Mutations in a minibinder against a HIRAN domain-containing protein from Prevotellaceae

The binder covers a largely acidic surface of the Prevotellaceae HIRAN domain-containing protein, made up of a short helical stretch, an exposed loop and several strands that carry a small hydrophobic patch.

Target sequence: MKRKKLFFKECHLAGRQYHDANEVWEELKVGTLLELQRDQENPYDKNAVAVVYSKVVDNNEKEEYLLGYLPRTSNTEIAQLLEMGWASIFECRISKINEDAHYENQIRLTIRIKQNQQAQNCVES

Starting binder, 66 residues: EPPLAQRIVARKSRYLLKNLPDSPRGRELIAALRRAIADNDVLALYEVMIAMHELINADEERRRRQ

Modelled complex:
Amino acid sequence: MKRKKLFFKECHLAGRQYHDANEVWEELKVGTLLELQRDQENPYDKNAVAVVYSKVVDNNEKEEYLLGYLPRTSNTEIAQLLEMGWASIFECRISKINEDAHYENQIRLTIRIKQNQQAQNCVES
Amino acid sequence: EPPLAQRIVARKSRYLLKNLPDSPRGRELIAALRRAIADNDVLALYEVMIAMHELINADEERRRRQ
Repeated sequence: MKRKKLFFKECHLAGRQYHDANEVWEELKVGTLLELQRDQENPYDKNAVAVVYSKVVDNNEKEEYLLGYLPRTSNTEIAQLLEMGWASIFECRISKINEDAHYENQIRLTIRIKQNQQAQNCVES
Repeated sequence: EPPLAQRIVARKSRYLLKNLPDSPRGRELIAALRRAIADNDVLALYEVMIAMHELINADEERRRRQ
């Protein structure tokens, strides 16, 4: 069975010039799947949600690239859900790339929420 | 699972050290990065890595504007 998805939020990628995006810039495209991860060690924002590009390298090893963060104006509810273990409901993808824009406008993100797996697996009797 | 900062620090440090301009400020930041890693000082890691990116970005801008 396939999960249904609903639009949840659209926002820019904050701080992309201060992190790893340059290391993988040529790999980032519209539609690229990103991970949202709670960054509890972040000293600047109690609700920090990191936006991470992951790829599998040799022998199924995972490499993680911190691209930046969700803006403070967009992160509180998502941070709370991540802390409570609900990371799997989110699908975050790049929806726009504009290399010529100011850093804060170079990457836009669209976040969707996925239908609860238990609700999808209900069997009518 | 280790925090994200700890999981990426080795790769991120190698990138920063490779790309940092050779300057007195750059050498100060390298020393600060090594101290932060040795001391497991998370606040210092965030501060130093951001400052290293700022220096790399500023140096690239200067070169393009010649």

In the binder's first helix, Leu4 and Ile8 cover target Val52 and Leu66, while Arg7, Arg11 and Lys12 form salt bridges among target Asp20, Glu23 and Glu64. The third helix lays Tyr46 against the target loop from Asp39 to Tyr44, and His53 against target Tyr18 and His19. All structures and effects described here come from computation, and none has been measured.

(1) N19D with M49R gives a better predicted binder than the start. Binder position 19 has no steady contact before or after. In the third helix, Met49 also has none, but Arg49 forms a salt bridge with target Asp20, while binder Arg11 loses its bridges to Asp20 and Glu23 and binder Lys12 gains one to Glu23. A positive charge facing this acidic patch is the likelier source of the gain, although the mutations are not tested separately. Both are carried forward in the current lead.

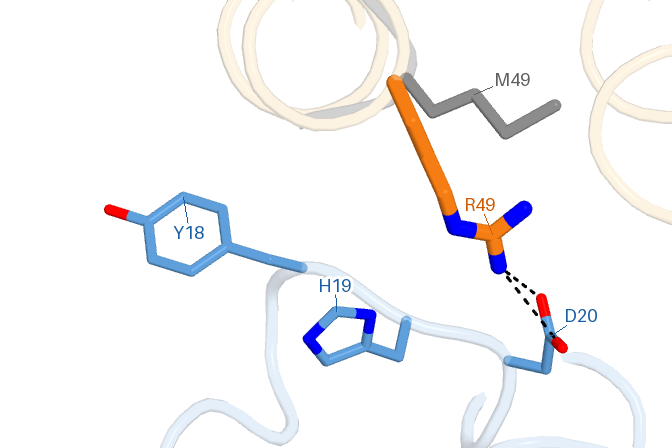
M49R near target Tyr18, His19 and Asp20, with the old side chain in gray, the new one in orange and target residues in blue. Only one of the repeated predictions is pictured each time, with dashes for its possible hydrogen bonds; only those that persist from model to model count as bonds in the text.

(2) With A5S and V42I, computed binding goes up. Both positions face Glu41 in the target loop. Binder Ala5, in the first helix, only grazes it, whereas Ser5 makes a hydrogen bond. In the third helix, Ile42 rests against the glutamate as Val42 does. The added hydroxyl and the slightly larger side chain may each hold the loop more snugly, and both join the current lead.

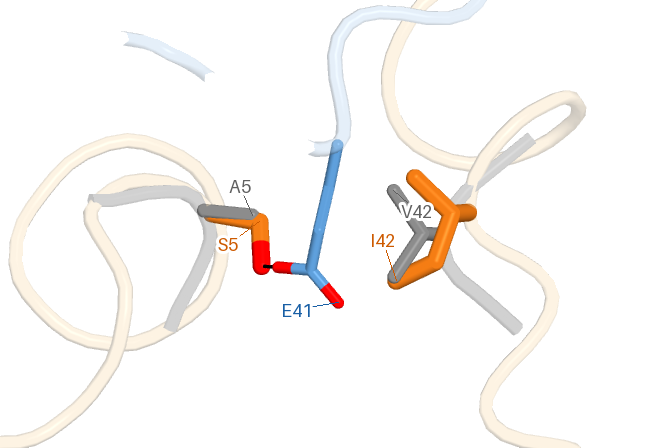
V42I and A5S with target Glu41.

(3) The predicted effect of L4Y, L43K and R49L is negative. Binder Tyr4 keeps the leucine's contact with target Asp39, reaches Ala50 and hydrogen-bonds to Gln37, and binder Lys43 still lies against target Pro43. Binder Leu49, however, loses the arginine's salt bridge to target Asp20 and hydrogen bond to His19. That loss plausibly outweighs the new contacts at position 4, and the current lead stands.

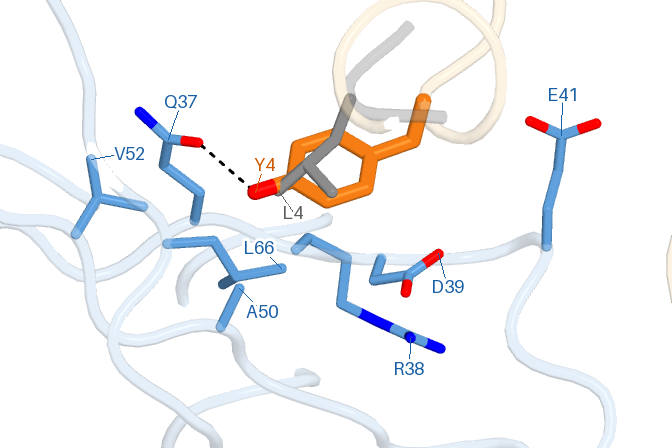
L4Y among target residues including Gln37, Asp39, Glu41 and Ala50.

(4) P3Y with Y46V is predicted to be very harmful. In the current lead, binder Pro3 touches target Glu41, and binder Tyr46 hydrogen-bonds to target Asp39 while lying against Asn42 and Pro43. The variant cannot be placed reliably on the target, so its contacts are unknown. Valine has neither the reach nor the hydroxyl of tyrosine, which could explain the result, though P3Y may contribute.

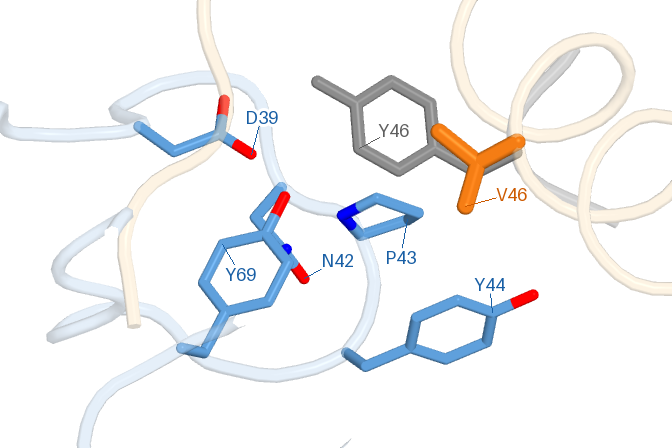
Y46V laid onto the earlier design's pose, with target Asp39, Asn42, Pro43, Tyr44 and Tyr69.

(5) Y46I and E54D make a much poorer predicted binder, with no dependable binding position. Both alter the third helix, where Tyr46 meets the target loop and Glu54 leans on target Tyr18. Isoleucine is hydrophobic but cannot hydrogen-bond to target Asp39, and aspartate may be too short to reach Tyr18. Together with variant 4, this suggests that a branched aliphatic side chain is no substitute for Tyr46.

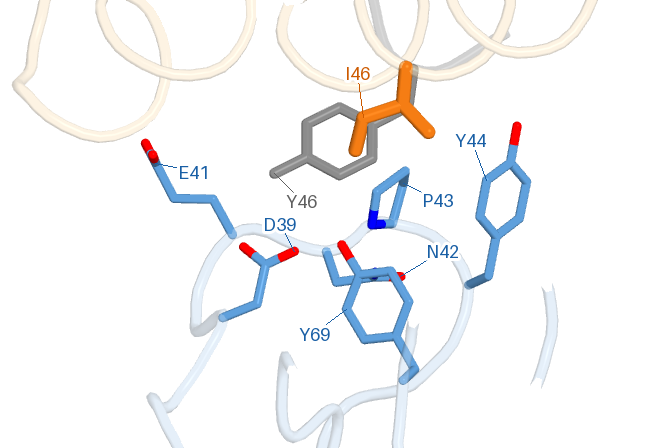
Y46I laid onto the earlier design's pose, near target Asp39, Glu41, Asn42, Pro43 and Tyr44.

(6) Computed binding goes down sharply with R7P and L43Q. No trustworthy complex emerges to show the new contacts. The mutations remove binder Arg7, which hydrogen-bonds to target Gln37 and pairs with Glu64, and binder Leu43, which covers target Pro43. Proline probably also distorts the first helix, and glutamine brings a polar group to a nonpolar contact.

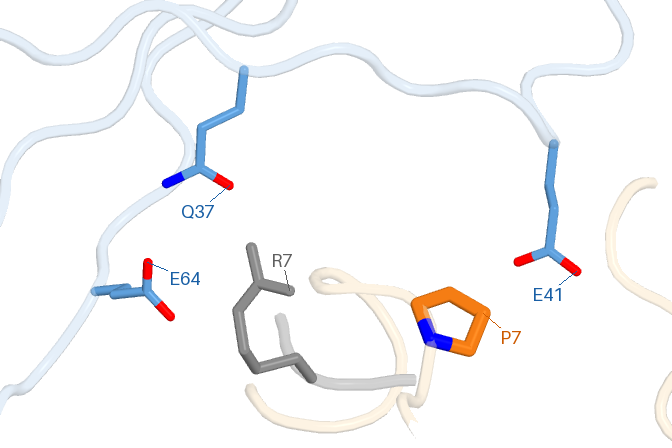
R7P laid onto the earlier design's pose, with target Gln37, Glu41 and Glu64.

(7) For I8T, K12L and R49E together, the predicted effect is strongly negative, and the binder's placement becomes uncertain. In the current lead, Ile8 covers target Val52 and Leu66, Lys12 pairs with target Glu23 and Glu63, and Arg49 pairs with target Asp20. Threonine offers less hydrophobic surface, leucine has no charge, and glutamate would be expected to repel Asp20. Any of these could be responsible.

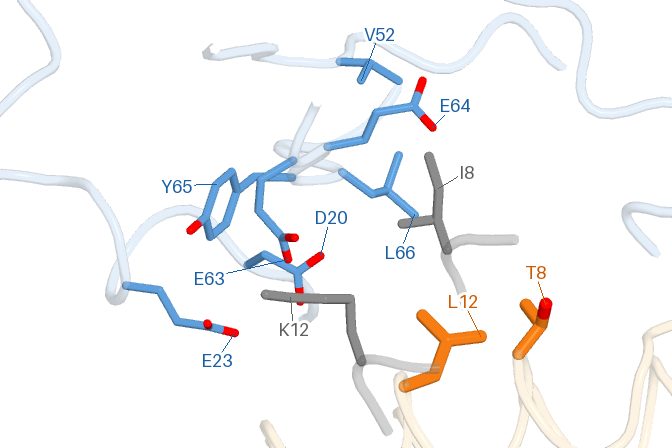
I8T and K12L laid onto the earlier design's pose, near target Asp20, Glu23, Val52, Glu63 and Leu66.

(8) The variant carrying R7Y and K12L is a far poorer predicted binder. It sits on the target differently, with binder Tyr7 against target Leu81 and Met84 and binder Leu12 against target Glu77. The original side chains form salt bridges with target Glu64, Glu23 and Glu63, so the move suggests that these positive charges help locate the first helix on the acidic surface.

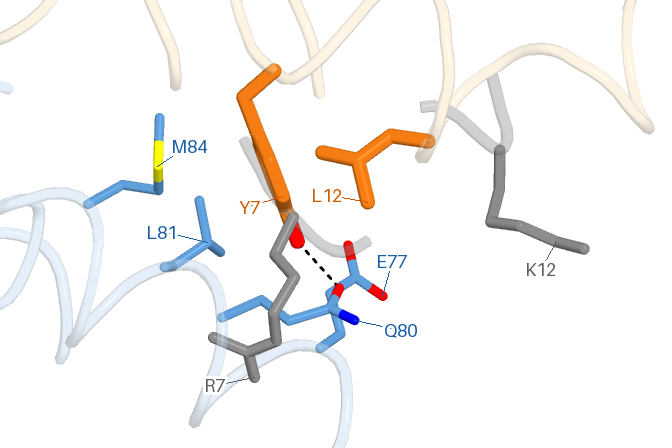
K12L and R7Y, with the old binder laid onto the new pose, beside target Glu77, Gln80, Leu81 and Met84.

(9) K12Y combined with N57Q is predicted to be highly harmful. The model finds no reliable arrangement for the two proteins. Tyrosine cannot reproduce the salt bridges of binder Lys12, and the longer glutamine may miss the hydrogen bond that binder Asn57, late in the third helix, makes to the backbone of target Gln17. Their separate effects are unresolved.

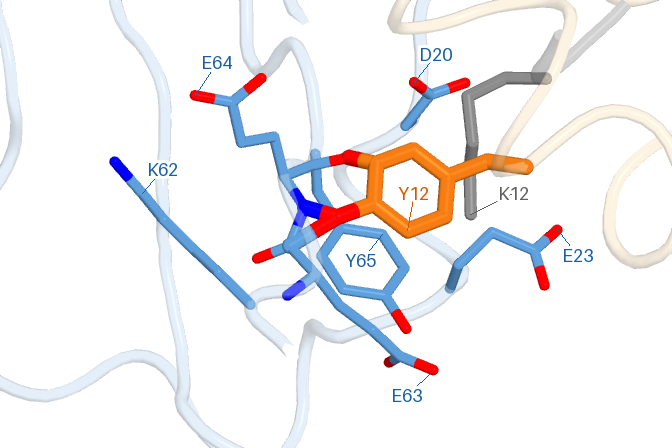
K12Y with target Asp20, Glu23 and Lys62 through Tyr65.

(10) With P3S and Y15K, computed binding falls steeply. The binder shifts, and Ser3 only brushes target Glu41, against which Pro3 rests. In the first helix, Lys15 gains a salt bridge to target Glu63 where the current lead's Tyr15 has no steady partner, but binder Ile8 leaves target Val52. The rigid proline may help set the start of the helix, and an extra salt bridge evidently does not guarantee a gain.

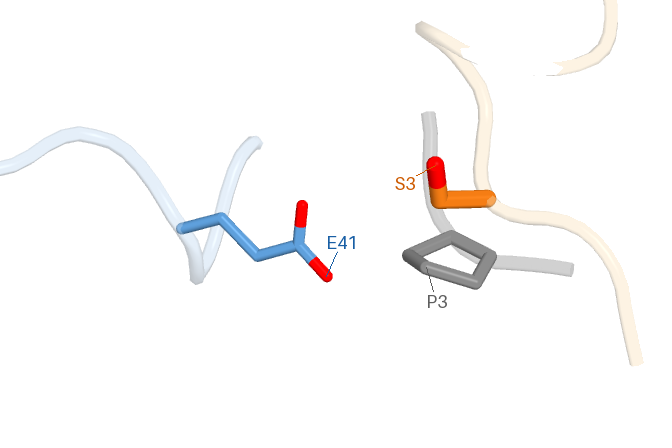
P3S beside target Glu41.

(11) I8Y, V9F and L43I have a large negative predicted effect and leave the binding position undetermined. In the current lead, Ile8 fits against target Val52, Glu64 and Leu66, and its neighbor Val9 just reaches Leu66. Aromatic rings at both positions may be too bulky to let the helix lie against the strands. Isoleucine also reshapes the side chain that meets target Pro43, with unknown consequence.

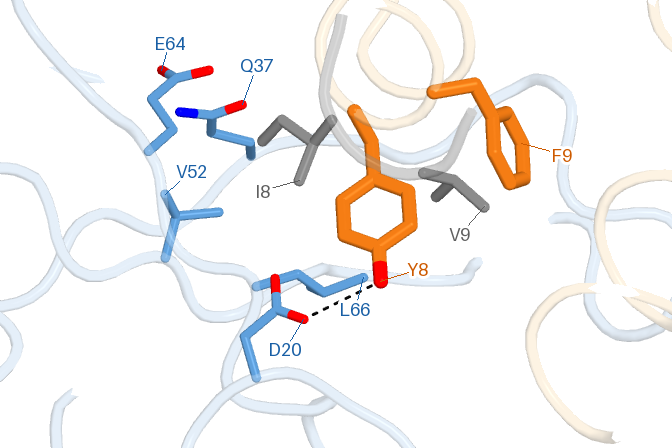
I8Y and V9F with target Asp20, Gln37, Val52, Glu64 and Leu66.

(12) Y46H with R49Y yields a much poorer predicted binder. The binder shifts, and neither new side chain keeps a steady contact, so the links from position 46 to the target loop and from position 49 to target His19 and Asp20 are gone. Histidine is probably too short to stand in for tyrosine, and tyrosine lacks the charge that suits arginine to Asp20.

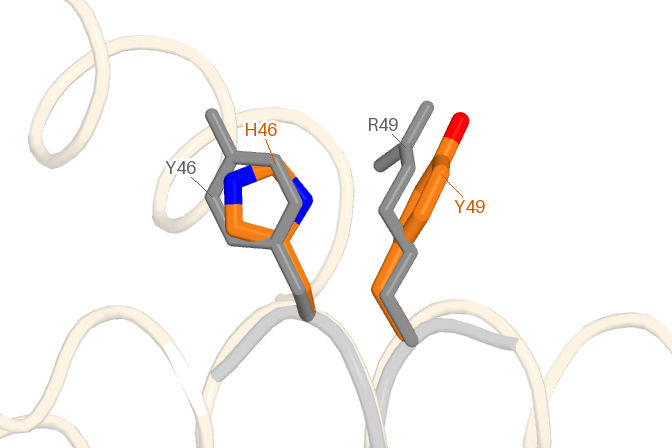
Y46H and R49Y, with the old binder laid onto the new pose.

(13) P3E and N57Q are predicted to be very harmful together. With no credible placement, only the old contacts offer an explanation. Binder Pro3 lies against target Glu41, so a glutamate there could bring like charges together as well as loosen the backbone. Binder Gln57 may again lose the asparagine's hydrogen bond to target Gln17.

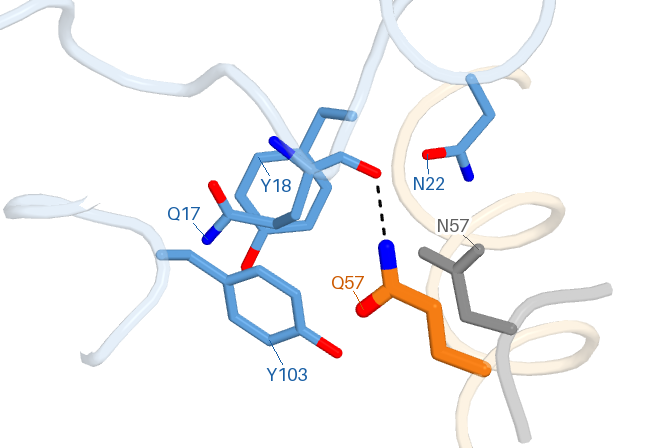
N57Q with target Gln17, Tyr18, Asn22 and Tyr103.

(14) L4M and R49D send computed binding far down. Binder Met4 touches target Asp39 just as leucine does, but binder Asp49 only skims target Tyr18 and His19 and has no salt bridge to Asp20. The binder shifts, and its Pro3 and Ile8 lose contact with target Glu41 and Val52, respectively. Charge reversal near Asp20 is the more probable cause, though L4M is not cleared.

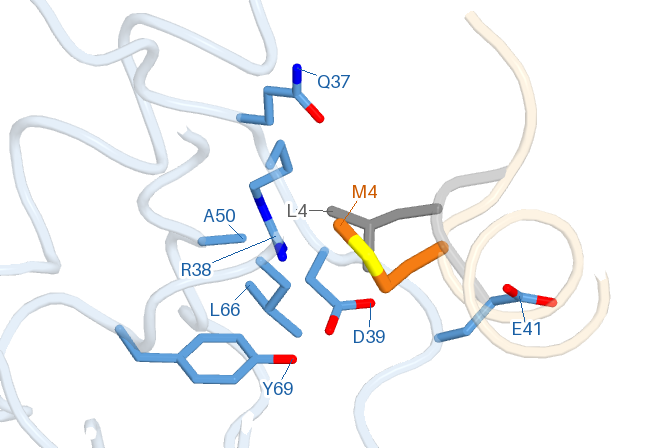
L4M among target residues including Gln37, Asp39, Glu41, Ala50 and Leu66.

(15) The predicted effect of L4W and R49Y is strongly negative. No convincing complex is obtained. Tryptophan may crowd the space where binder Leu4 meets target Asp39, and tyrosine removes the charge paired with target Asp20. Every replacement of Arg49 so far accompanies a loss, although always alongside other mutations.

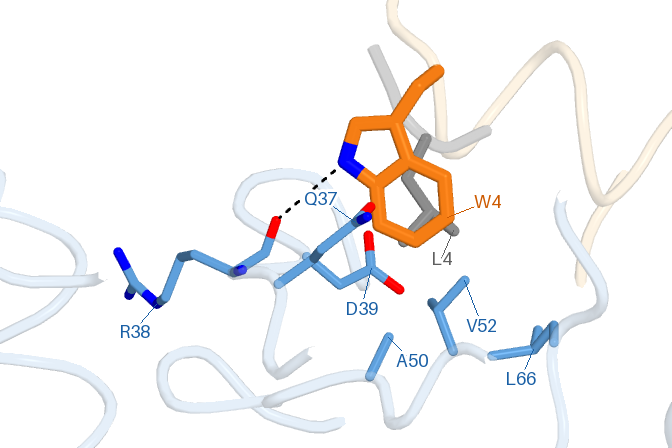
L4W with target Gln37, Arg38, Asp39, Ala50, Val52 and Leu66.

(16) Y15K, V48I and E60L together are predicted to be helpful. None of the replaced residues has a steady contact in the current lead. Now Leu60, late in the third helix, lies against target Asn22 and Glu23, binder Lys15 also rests on Glu23, and binder Ile48 still has no partner. Nearby contacts rearrange: binder Leu4 takes over target Val52 from Ile8, and binder Ser5 loses its hydrogen bond. Leu60 plausibly extends the interface while removing a negative charge near target Glu23, but its contribution is not isolated. All three mutations enter the current lead.

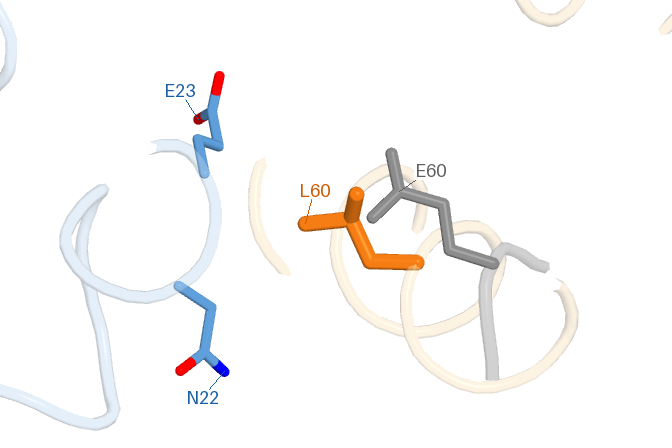
E60L, with the old binder laid onto the new pose, beside target Asn22 and Glu23.

(17) With L43D and A44R, the design is a far poorer predicted binder. Binder Leu43 lies against target Tyr44 in the current lead, whereas neither Asp43 nor Arg44 of the binder holds a contact. The binder shifts, and its Lys12 and Lys15 both let go of target Glu23. A short, charged aspartate probably suits the nonpolar part of the target loop poorly.

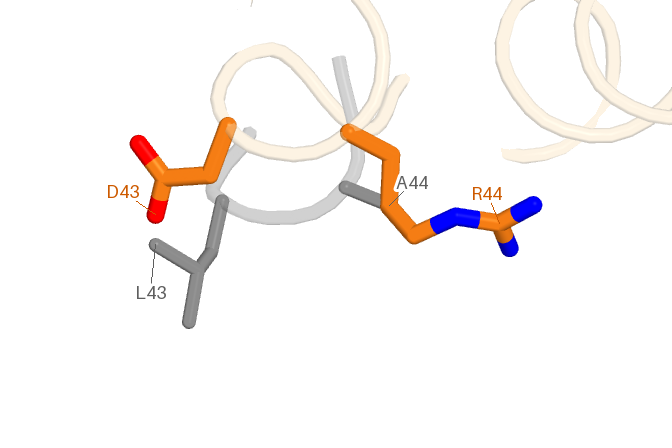
L43D and A44R, with the old binder laid onto the new pose.

(18) Computed binding drops greatly with P3S and N57Q. Binder Ser3 hydrogen-bonds to target Glu41, but binder Gln57 loses the hydrogen bond that Asn57 makes to target Asn22 in the current lead. Binder Tyr46 also loses its bond to target Asp39, and binder Ile42 leaves Glu41, suggesting a looser hold on the loop. Each mutation appears in other poor variants, but never alone, so the blame cannot be divided.

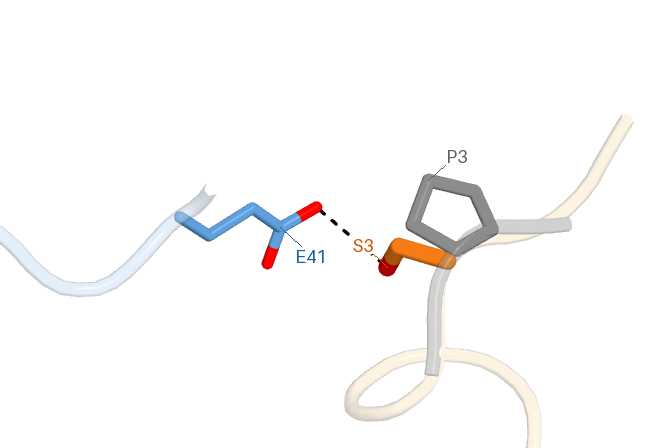
P3S with target Glu41.

The best design overall is variant 16, a far better predicted binder than the start, with a confidently modelled interface. It carries A5S, Y15K, N19D, V42I, V48I, M49R and E60L.

Final sequence: EPPLSQRIVARKSRKLLKDLPDSPRGRELIAALRRAIADNDILALYEIRIAMHELINADLERRRRQ

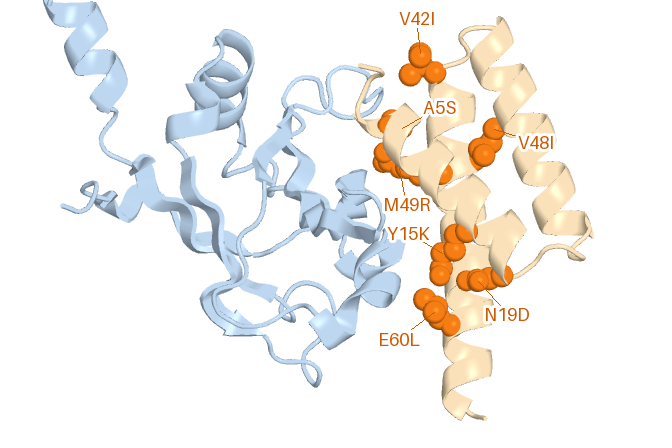
The whole final complex, with the target in pale blue, the binder in pale orange and side chains that differ from the start as orange spheres.

Since every variant combines mutations, preferences at single positions remain inferences. On the binder's first helix, the predictions favor long, positive side chains: Arg7 for target Gln37 and Glu64, and Arg11 and Lys12 for target Asp20 and Glu23. Beside them, they favor medium-sized aliphatic residues, Leu4 and Ile8, over target Val52 and Leu66, preceded by Pro3 against target Glu41.

On the third helix, they favor Tyr46, whose ring and hydroxyl suit the target loop around Asp39, supported by nonpolar Ile42 and Leu43. Arginine is preferred at binder position 49, although its modelled partner changes from target Asp20 to Tyr69 in the final design. Binder His53, Asn57 and Leu60 cover the target's helical stretch, the first two with hydrogen bonds and the last with nonpolar surface. The predictions disfavor acidic residues at binder positions 3, 43 and 49, aromatic bulk at 4, 8 and 9, loss of the positive charge at 7 or 12, replacement of Tyr46, and lengthening of Asn57 to glutamine.